A phenylalanine on a loop marks one end of the binding site on this target, a DUF7693 domain-containing protein. Beside it run strands carrying both hydrophobic and acidic side chains. The binder is a 73-residue minibinder that meets this surface with two helices.

Target sequence: MIEDGVNSLTAREVSQVLREAVFGRSHMRKTGPQRWDEMFVGLFVIDIEGWRITIFNDCDELDYCERCESPDGRVWCFDSGDRYGTDPIALLSTWEHGMLESLLRSL

Starting binder: NNYSPPEEPARQAKIRWLIRRLIKYFRLVIKLIKELAEVEDPDGPEKKKLRRIISQLLDVMVMLYKKLVAAQQ

Predicted starting complex, target first:
Amino acid sequence: MIEDGVNSLTAREVSQVLREAVFGRSHMRKTGPQRWDEMFVGLFVIDIEGWRITIFNDCDELDYCERCESPDGRVWCFDSGDRYGTDPIALLSTWEHGMLESLLRSL
Amino acid sequence: NNYSPPEEPARQAKIRWLIRRLIKYFRLVIKLIKELAEVEDPDGPEKKKLRRIISQLLDVMVMLYKKLVAAQQ
């Protein structure tokens, strides 16, 4: 799916997009009607100024990034990446991770 | 980025991660099925909530199982 002519996103690029929202430099919004705190487990899709990011909610805990698509169509996917070395969520500091969880709960 | 991490150790780490998640959710489903059986009101909100949570867990387990199969290829 991302093999032909792919301008793949790196985990670091996705992590930075998330950080920009954490620090208030960009605007995050949810894309569907369900709130983060209304789901028990599953995938949650957010939009950060045209970046579409799918993240996993594990019992109200921010776990991993399933997928990200940039406005220009570049993609990062959990299935094609190194989960433990390149997961965008794992690249966040403990403080950034906690701040992102708070932001998700407020959507 | 012209380089990726070594594939075999990363793939095995992903497989272990997926298996641990599947086991965790399987155990939780079993626990919730037992709790569901203990709720007295068959049409009450507590049974409805437990069924919804079990359904979400099962959907996630199917998703993770498919990832596990793909990772072993």
């Amino acid at each position: 799916m991302i093999e032909d002519g792919v301008n793949s996103l790196t985990a670091r690029e996705v992590s930075q997009v998330l950080r920009e929202a954490v620090f208030g430099r960009s605007h995050m919004r949810k894309t569907g009607p369900q709130r983060w705190d209304e789901m028990f487990v599953g995938l949650f899709v957010i939009d950060i100024e045209g970046w579409r990011i799918t993240i996993f909610n594990d019992c109200d805990e921010l776990d991993y990034c399933e997928r990200c698509e940039s406005p220009d169509g570049r993609v990062w996917c959990f299935d094609s990446g190194d989960r433990y070395g390149t997961d965008p969520i794992a690249l966040l500091s403990t403080w950034e991770h906690g701040m992102l969880e708070s932001l998700l709960r407020s959507l | 980025n012209n380089y990726s991490p070594p594939e075999e150790p990363a793939r095995q780490a992903k497989i272990r991660w997926l298996i641990r998640r599947l086991i965790k959710y399987f155990r939780l489903v079993i626990k919730l099925i037992k709790e569901l059986a203990e709720v007295e009101d068959p049409d009450g909100p507590e049974k409805k909530k437990l069924r919804r949570i079990i359904s979400q867990l099962l959907d996630v387990m199917v998703m993770l199982y498919k990832k596990l199969v793909a990772a072993q290829q």

All structures here come from modelling, and every effect on binding is computed from them, not measured. Each mutant is made from and compared with the baseline, the best design so far. Mutations are always in the binder.

What happens with Y to F at position 25 and Q to E at position 56? Binder Y25 rests against target V41, F56 and D58 and hydrogen-bonds to D58, while Q56 bonds to the backbone of target F40 and V41.

Result: A large predicted loss, with no reliable placement of the binder. Removing the hydroxyl that reaches D58 may contribute, but the two effects cannot be separated.

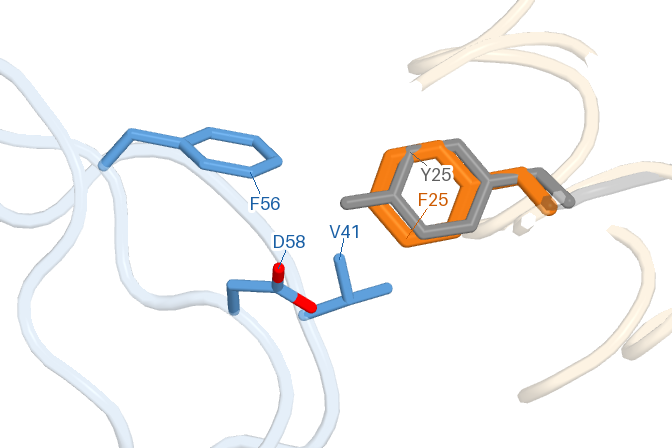
Y to F at position 25, with the old side chain gray, the new one orange, and target V41, F56 and D58 blue. In every panel, a dashed line is a polar contact in that particular model; the text follows the consensus of the predictions, so the two can differ.

What about P to E at position 9 with K to Y at position 14? P9 has no lasting contact, and K14 lies against target F78 and bonds to its backbone.

Result: The mutant is predicted to boost binding and becomes the baseline. Y14 touches target F78 and R83, and binder R21 adds a salt bridge to target D58. An aromatic ring plausibly suits this loop.

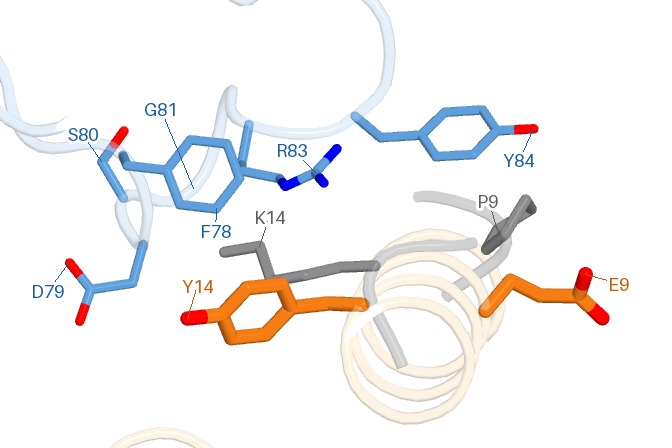
K to Y at position 14 and P to E at position 9, with target F78, R83 and Y84.

How does Y to K at position 14 fare alongside K to A at position 47? Y14 touches target F78 and R83, whereas K47 has no steady partner.

Result: It scores below the baseline. K14 regains its backbone bond to F78, and binder E7 now touches R83. Since position 47 stays out of contact, the lost ring is the likelier cause.

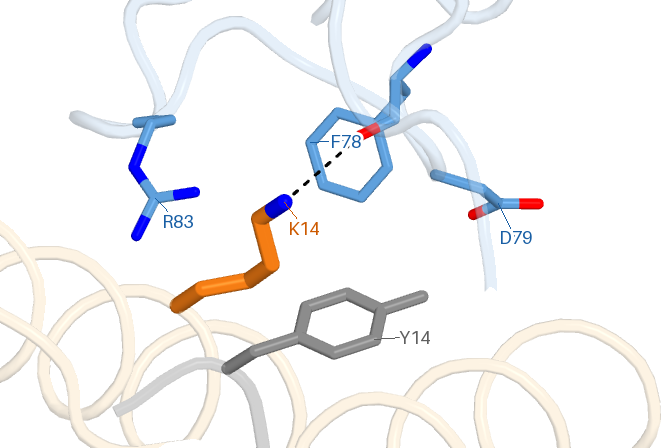
Y to K at position 14, with target F78, D79 and R83.

What follows from Q to F at position 56 and M to V at position 63? Q56 bonds to the target backbone at F40 and V41, and M63 covers target L43 and F56.

Result: The pair is predicted to destabilize the complex severely, leaving no dependable pose. Phenylalanine cannot form those hydrogen bonds and valine has less reach, so either could be responsible.

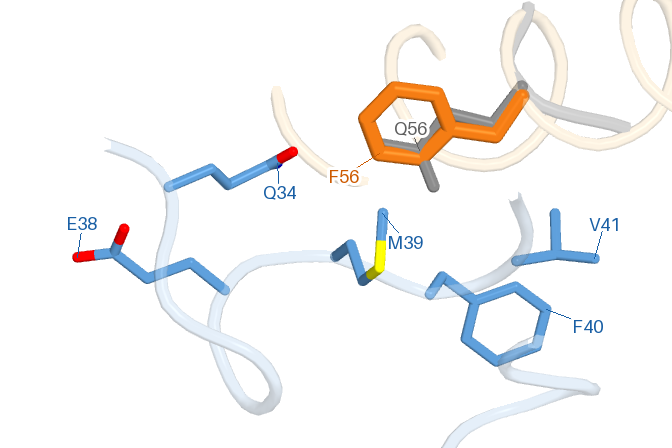
Q to F at position 56, overlaid on the earlier pose, with target M39, F40 and V41.

What do R to F at position 52 and L to Y at position 57 do? R52 only grazes target Q34 and E38, while L57 nestles against target F40 and V41.

Result: This mutant scores far below the baseline and cannot be placed with confidence. Tyrosine may be too bulky for the leucine's space, though the lost arginine could also matter.

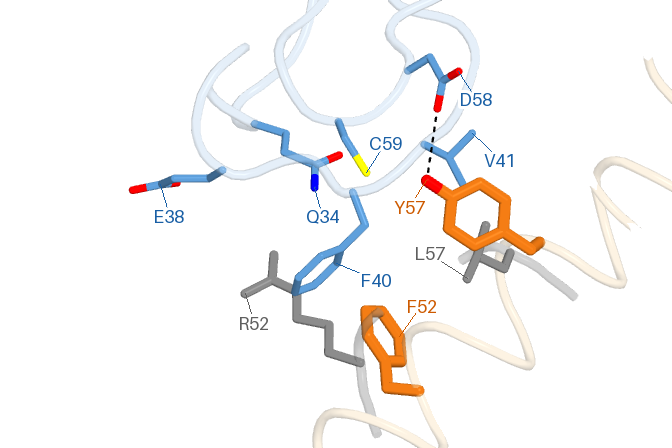
L to Y at position 57 and R to F at position 52, with target Q34, E38, F40 and V41.

What if W to E at position 17 accompanies Q to F at position 56? W17 lies against target Y64 and F78, and Q56 bonds to the backbone of target F40 and V41.

Result: Binding is predicted to weaken sharply, and the pose is uncertain. Both mutants with phenylalanine at 56 fare badly, suggesting that the backbone bonds matter, although neither isolates that mutation.

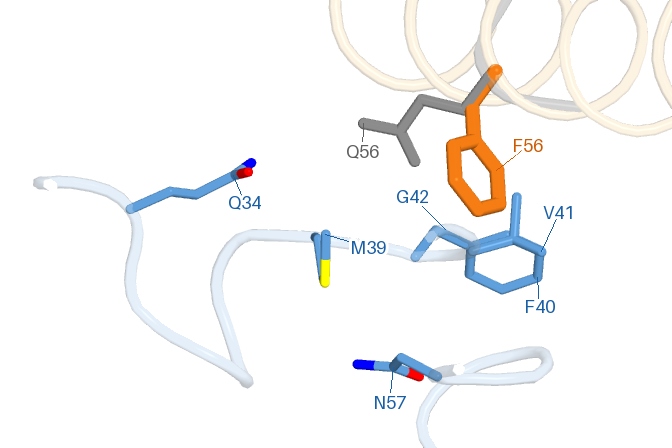
Q to F at position 56, superimposed on the earlier pose, with target F40, V41 and G42.

How do L to F at position 32 and Q to E at position 56 compare? L32 makes no consistent contact, and Q56 holds the target backbone at F40 and V41.

Result: A large predicted gain, and both mutations are carried forward. F32 reaches target F40, which binder L28 stops touching. E56 keeps the backbone bonds and also contacts target M39. The new aromatic pairing may help, as may a carboxylate accepting bonds from backbone amides. Glutamate evidently fits here, which shifts suspicion in the first mutant toward position 25.

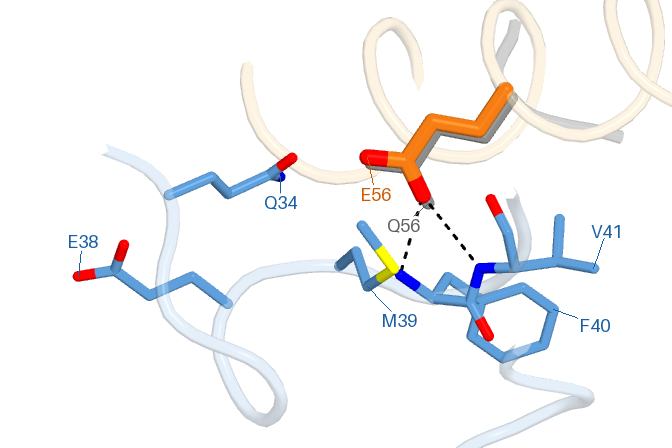
Q to E at position 56, with target M39, F40 and V41.

What comes of W to Q at position 17 and R to K at position 21? W17 contacts target Y64 and F78, and R21 forms salt bridges with target D58 and D63.

Result: Predicted binding is about the same, so the baseline stays. Q17 loses the aromatic contacts, but K21 keeps both bridges. Added packing elsewhere, including binder A10 on target Y84 and binder L28 on target F40, may compensate.

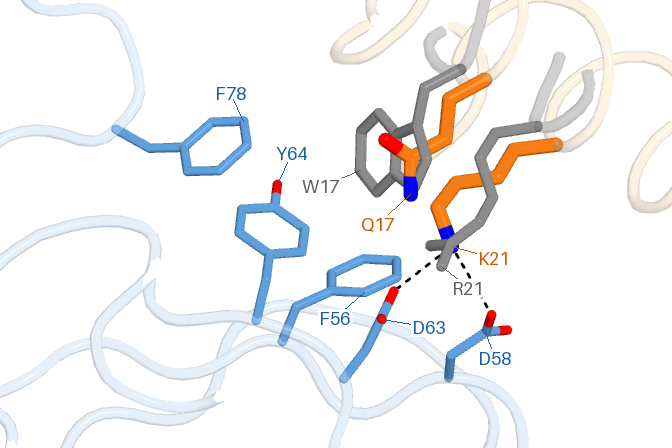
R to K at position 21 and W to Q at position 17, with target D58, D63, Y64 and F78.

What about Y to K at position 14 with L to F at position 64? Y14 currently touches target F78 and Y84, while L64 has no stable contact.

Result: The pair is predicted to strengthen binding and becomes the baseline. Binder F64 meets target F56 and Y64, and K14 lies against F78 while bonding to the backbone of target F78 and D79. Because restoring lysine accompanied a loss earlier, the added ring at 64 probably drives the gain.

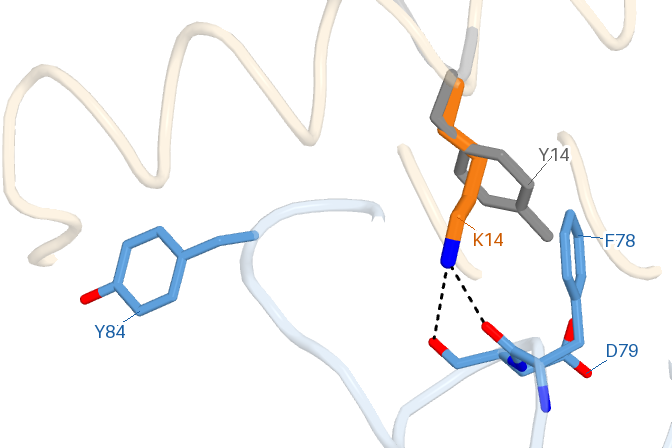
Y to K at position 14, with target F78, D79 and Y84.

What is the effect of W to V at position 17 and L to M at position 28? W17 leans on target Y64 and F78, and L28 again touches target F40 in this baseline.

Result: The mutant scores about level and is not kept. V17 falls out of contact, while M28 reaches target F40 and C59. Binder K14, Y25 and E56 each give up some contact. The tryptophan again appears replaceable.

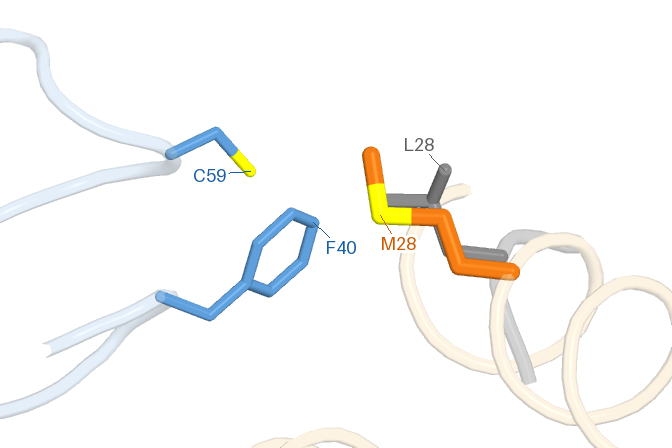
L to M at position 28, with target F40 and C59.

What happens with R to E at position 21 and F to M at position 64? R21 pairs with target D58 and D63, and F64 sits against target F56 and Y64.

Result: The mutations are predicted to diminish binding greatly, and no trustworthy pose emerges. Glutamate likely repels the aspartates, and losing the ring may add to the cost.

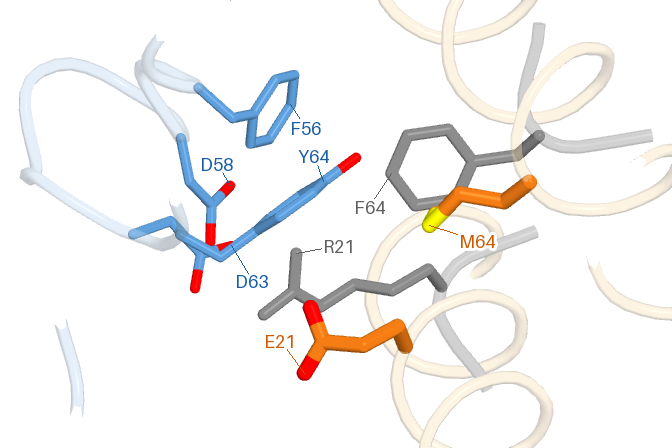
R to E at position 21 and F to M at position 64, with target F56, D58, D63 and Y64.

How about Y to R at position 25 and F to W at position 32? Y25 covers target V41 and F56 and bonds to D58, while F32 touches target F40.

Result: A large predicted loss, with the binder's position unresolved. Arginine could pair with D58 but probably replaces the ring's packing poorly, and tryptophan may crowd F40.

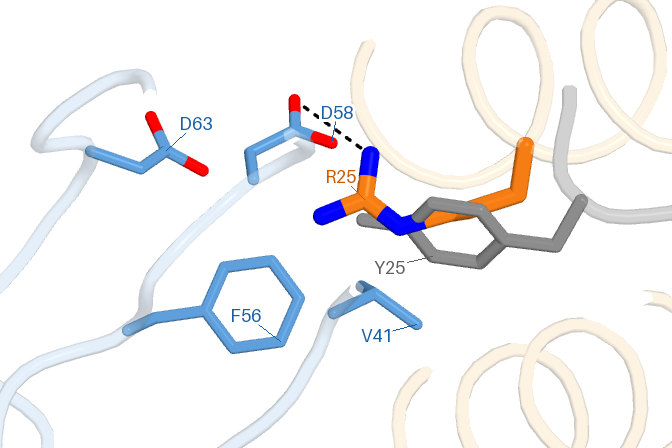
Y to R at position 25, with target V41, F56, D58 and D63.

What do L to W at position 57 and V to W at position 60 bring? L57 contacts target F40 and V41, and V60 contacts target V41 and F56.

Result: They are predicted to destabilize the complex heavily, and no convincing arrangement is found. These central positions probably lack room for two such large rings.

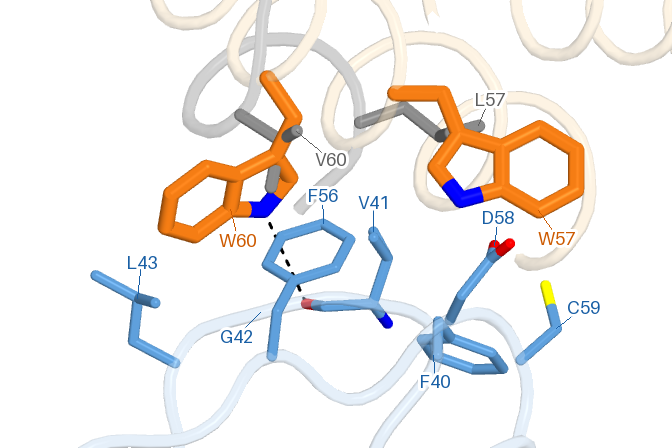
V to W at position 60 and L to W at position 57, with target F40, V41, L43 and F56.

What if R to K at position 21 comes with F to G at position 26? R21 bridges to target D58 and D63, and F26 has no regular target partner.

Result: Predicted binding is essentially unchanged, and the baseline stands. K21 keeps both bridges and G26 stays out of contact, suggesting that charge matters more than exact shape at 21.

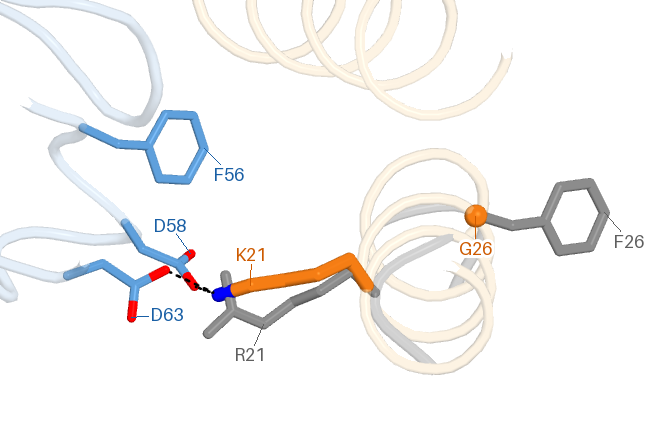
R to K at position 21 and F to G at position 26, with target F56, D58 and D63.

How do K to Y at position 14 and Y to F at position 25 fare together? K14 bonds to the backbone of target F78 and D79, and Y25 bonds to target D58 while covering V41 and F56.

Result: The mutant scores below the baseline. Y14 touches F78 without the backbone bonds, and F25 keeps V41 and F56 but loses D58. Since tyrosine at 14 accompanied a gain earlier, the missing hydroxyl at 25 is the stronger suspect.

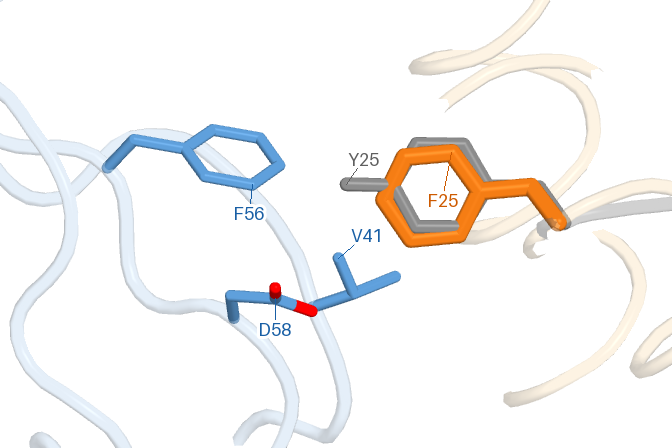
Y to F at position 25, with target V41, F56 and D58.

What follows from R to Q at position 21 and R to P at position 52? R21 pairs with target D58 and D63, and R52 now bonds to the backbone of target E38.

Result: Binding is predicted to weaken greatly. Neither new residue holds a target contact, and binder K14 loses its bond to target F78. The missing charge at 21 likely matters, and proline may also distort the second helix.

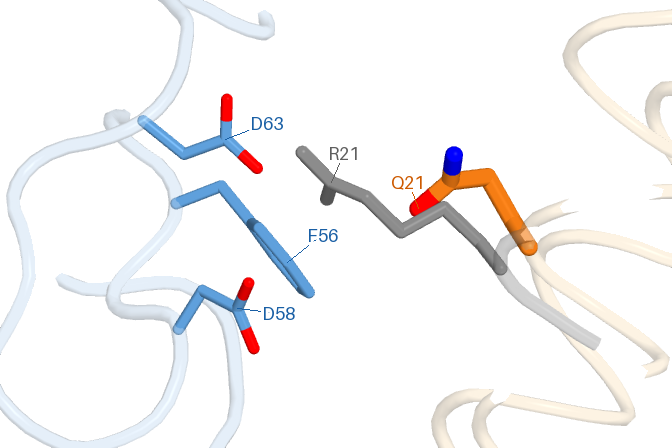
R to Q at position 21, with target F56, D58 and D63.

What about V to N at position 60 and F to Y at position 64? V60 rests on target V41 and F56, and F64 on target F56 and Y64.

Result: A predicted loss, despite new hydrogen bonds from N60 to the target's V41 backbone and from binder Y64 to target Y64. Both still touch target F56, but binder M63 no longer does, and K14 loses its bond to target F78. The new bonds may not repay the cost of burying polar groups.

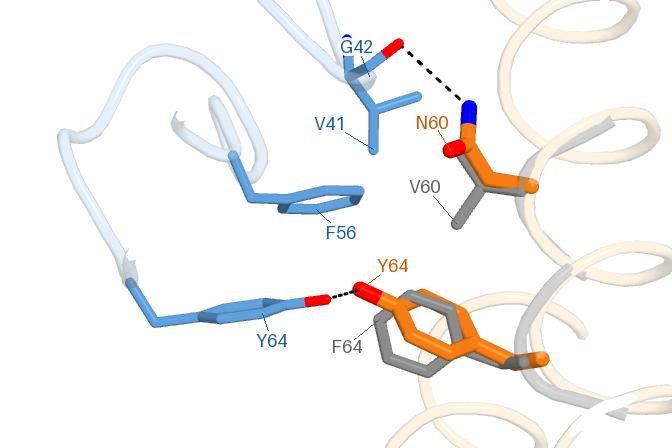
V to N at position 60 and F to Y at position 64, with target V41, G42, F56 and Y64.

What do I to V at position 53 and K to N at position 67 do? I53 touches target F40, and K67 forms salt bridges with target E66 and D79.

Result: The mutant scores on a par with the baseline and is not adopted. V53 still touches F40, while N67 loses the bridges. New ones, from binder E9 to target R83 and binder K14 to target D79, may offset that.

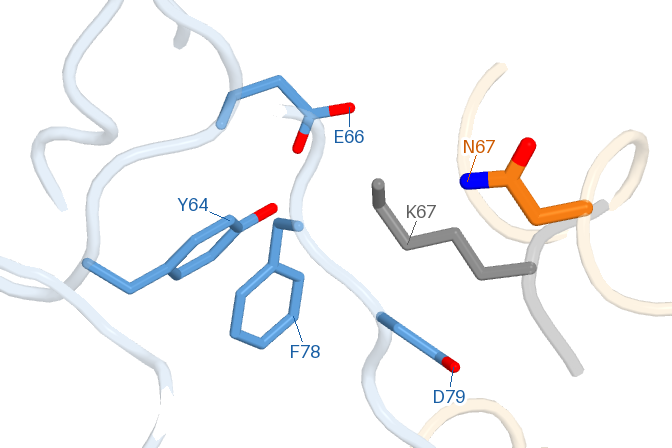
K to N at position 67, with target Y64, E66, F78 and D79.

The best design carries P to E at position 9, L to F at position 32, Q to E at position 56 and L to F at position 64, with lysine restored at 14. It scores far above the start, and its interface is predicted with confidence.

Final binder: NNYSPPEEEARQAKIRWLIRRLIKYFRLVIKFIKELAEVEDPDGPEKKKLRRIISELLDVMVMFYKKLVAAQQ

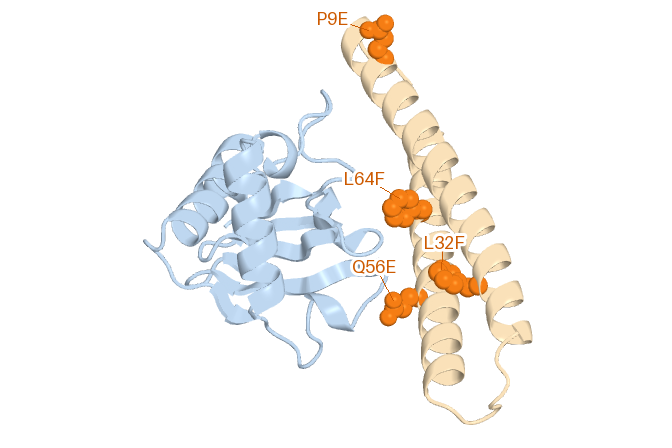
The final complex, with the target pale blue, the binder pale orange, and side chains that differ from the start as orange spheres.

The predictions favor a binder that covers target F40, V41 and F56 with well-fitted hydrophobic side chains: phenylalanines at 32 and 64, and smaller aliphatic residues at 57 and 60. Around them, they favor a positive charge at 21 for target D58 and D63, a tyrosine at 25 that both packs and hydrogen-bonds, and a residue such as glutamate at 56 to engage the target backbone. Position 14 accepts lysine or tyrosine, perhaps preferring the ring, while 17, 28, 53 and 67 tolerate the substitutions tried.

Because the mutations come in pairs, these preferences are inferences. With that caution, the predictions argue against removing or reversing the charge at 21, placing large rings at 56, 57 or 60, putting proline at 52, and adding polar groups against target F56.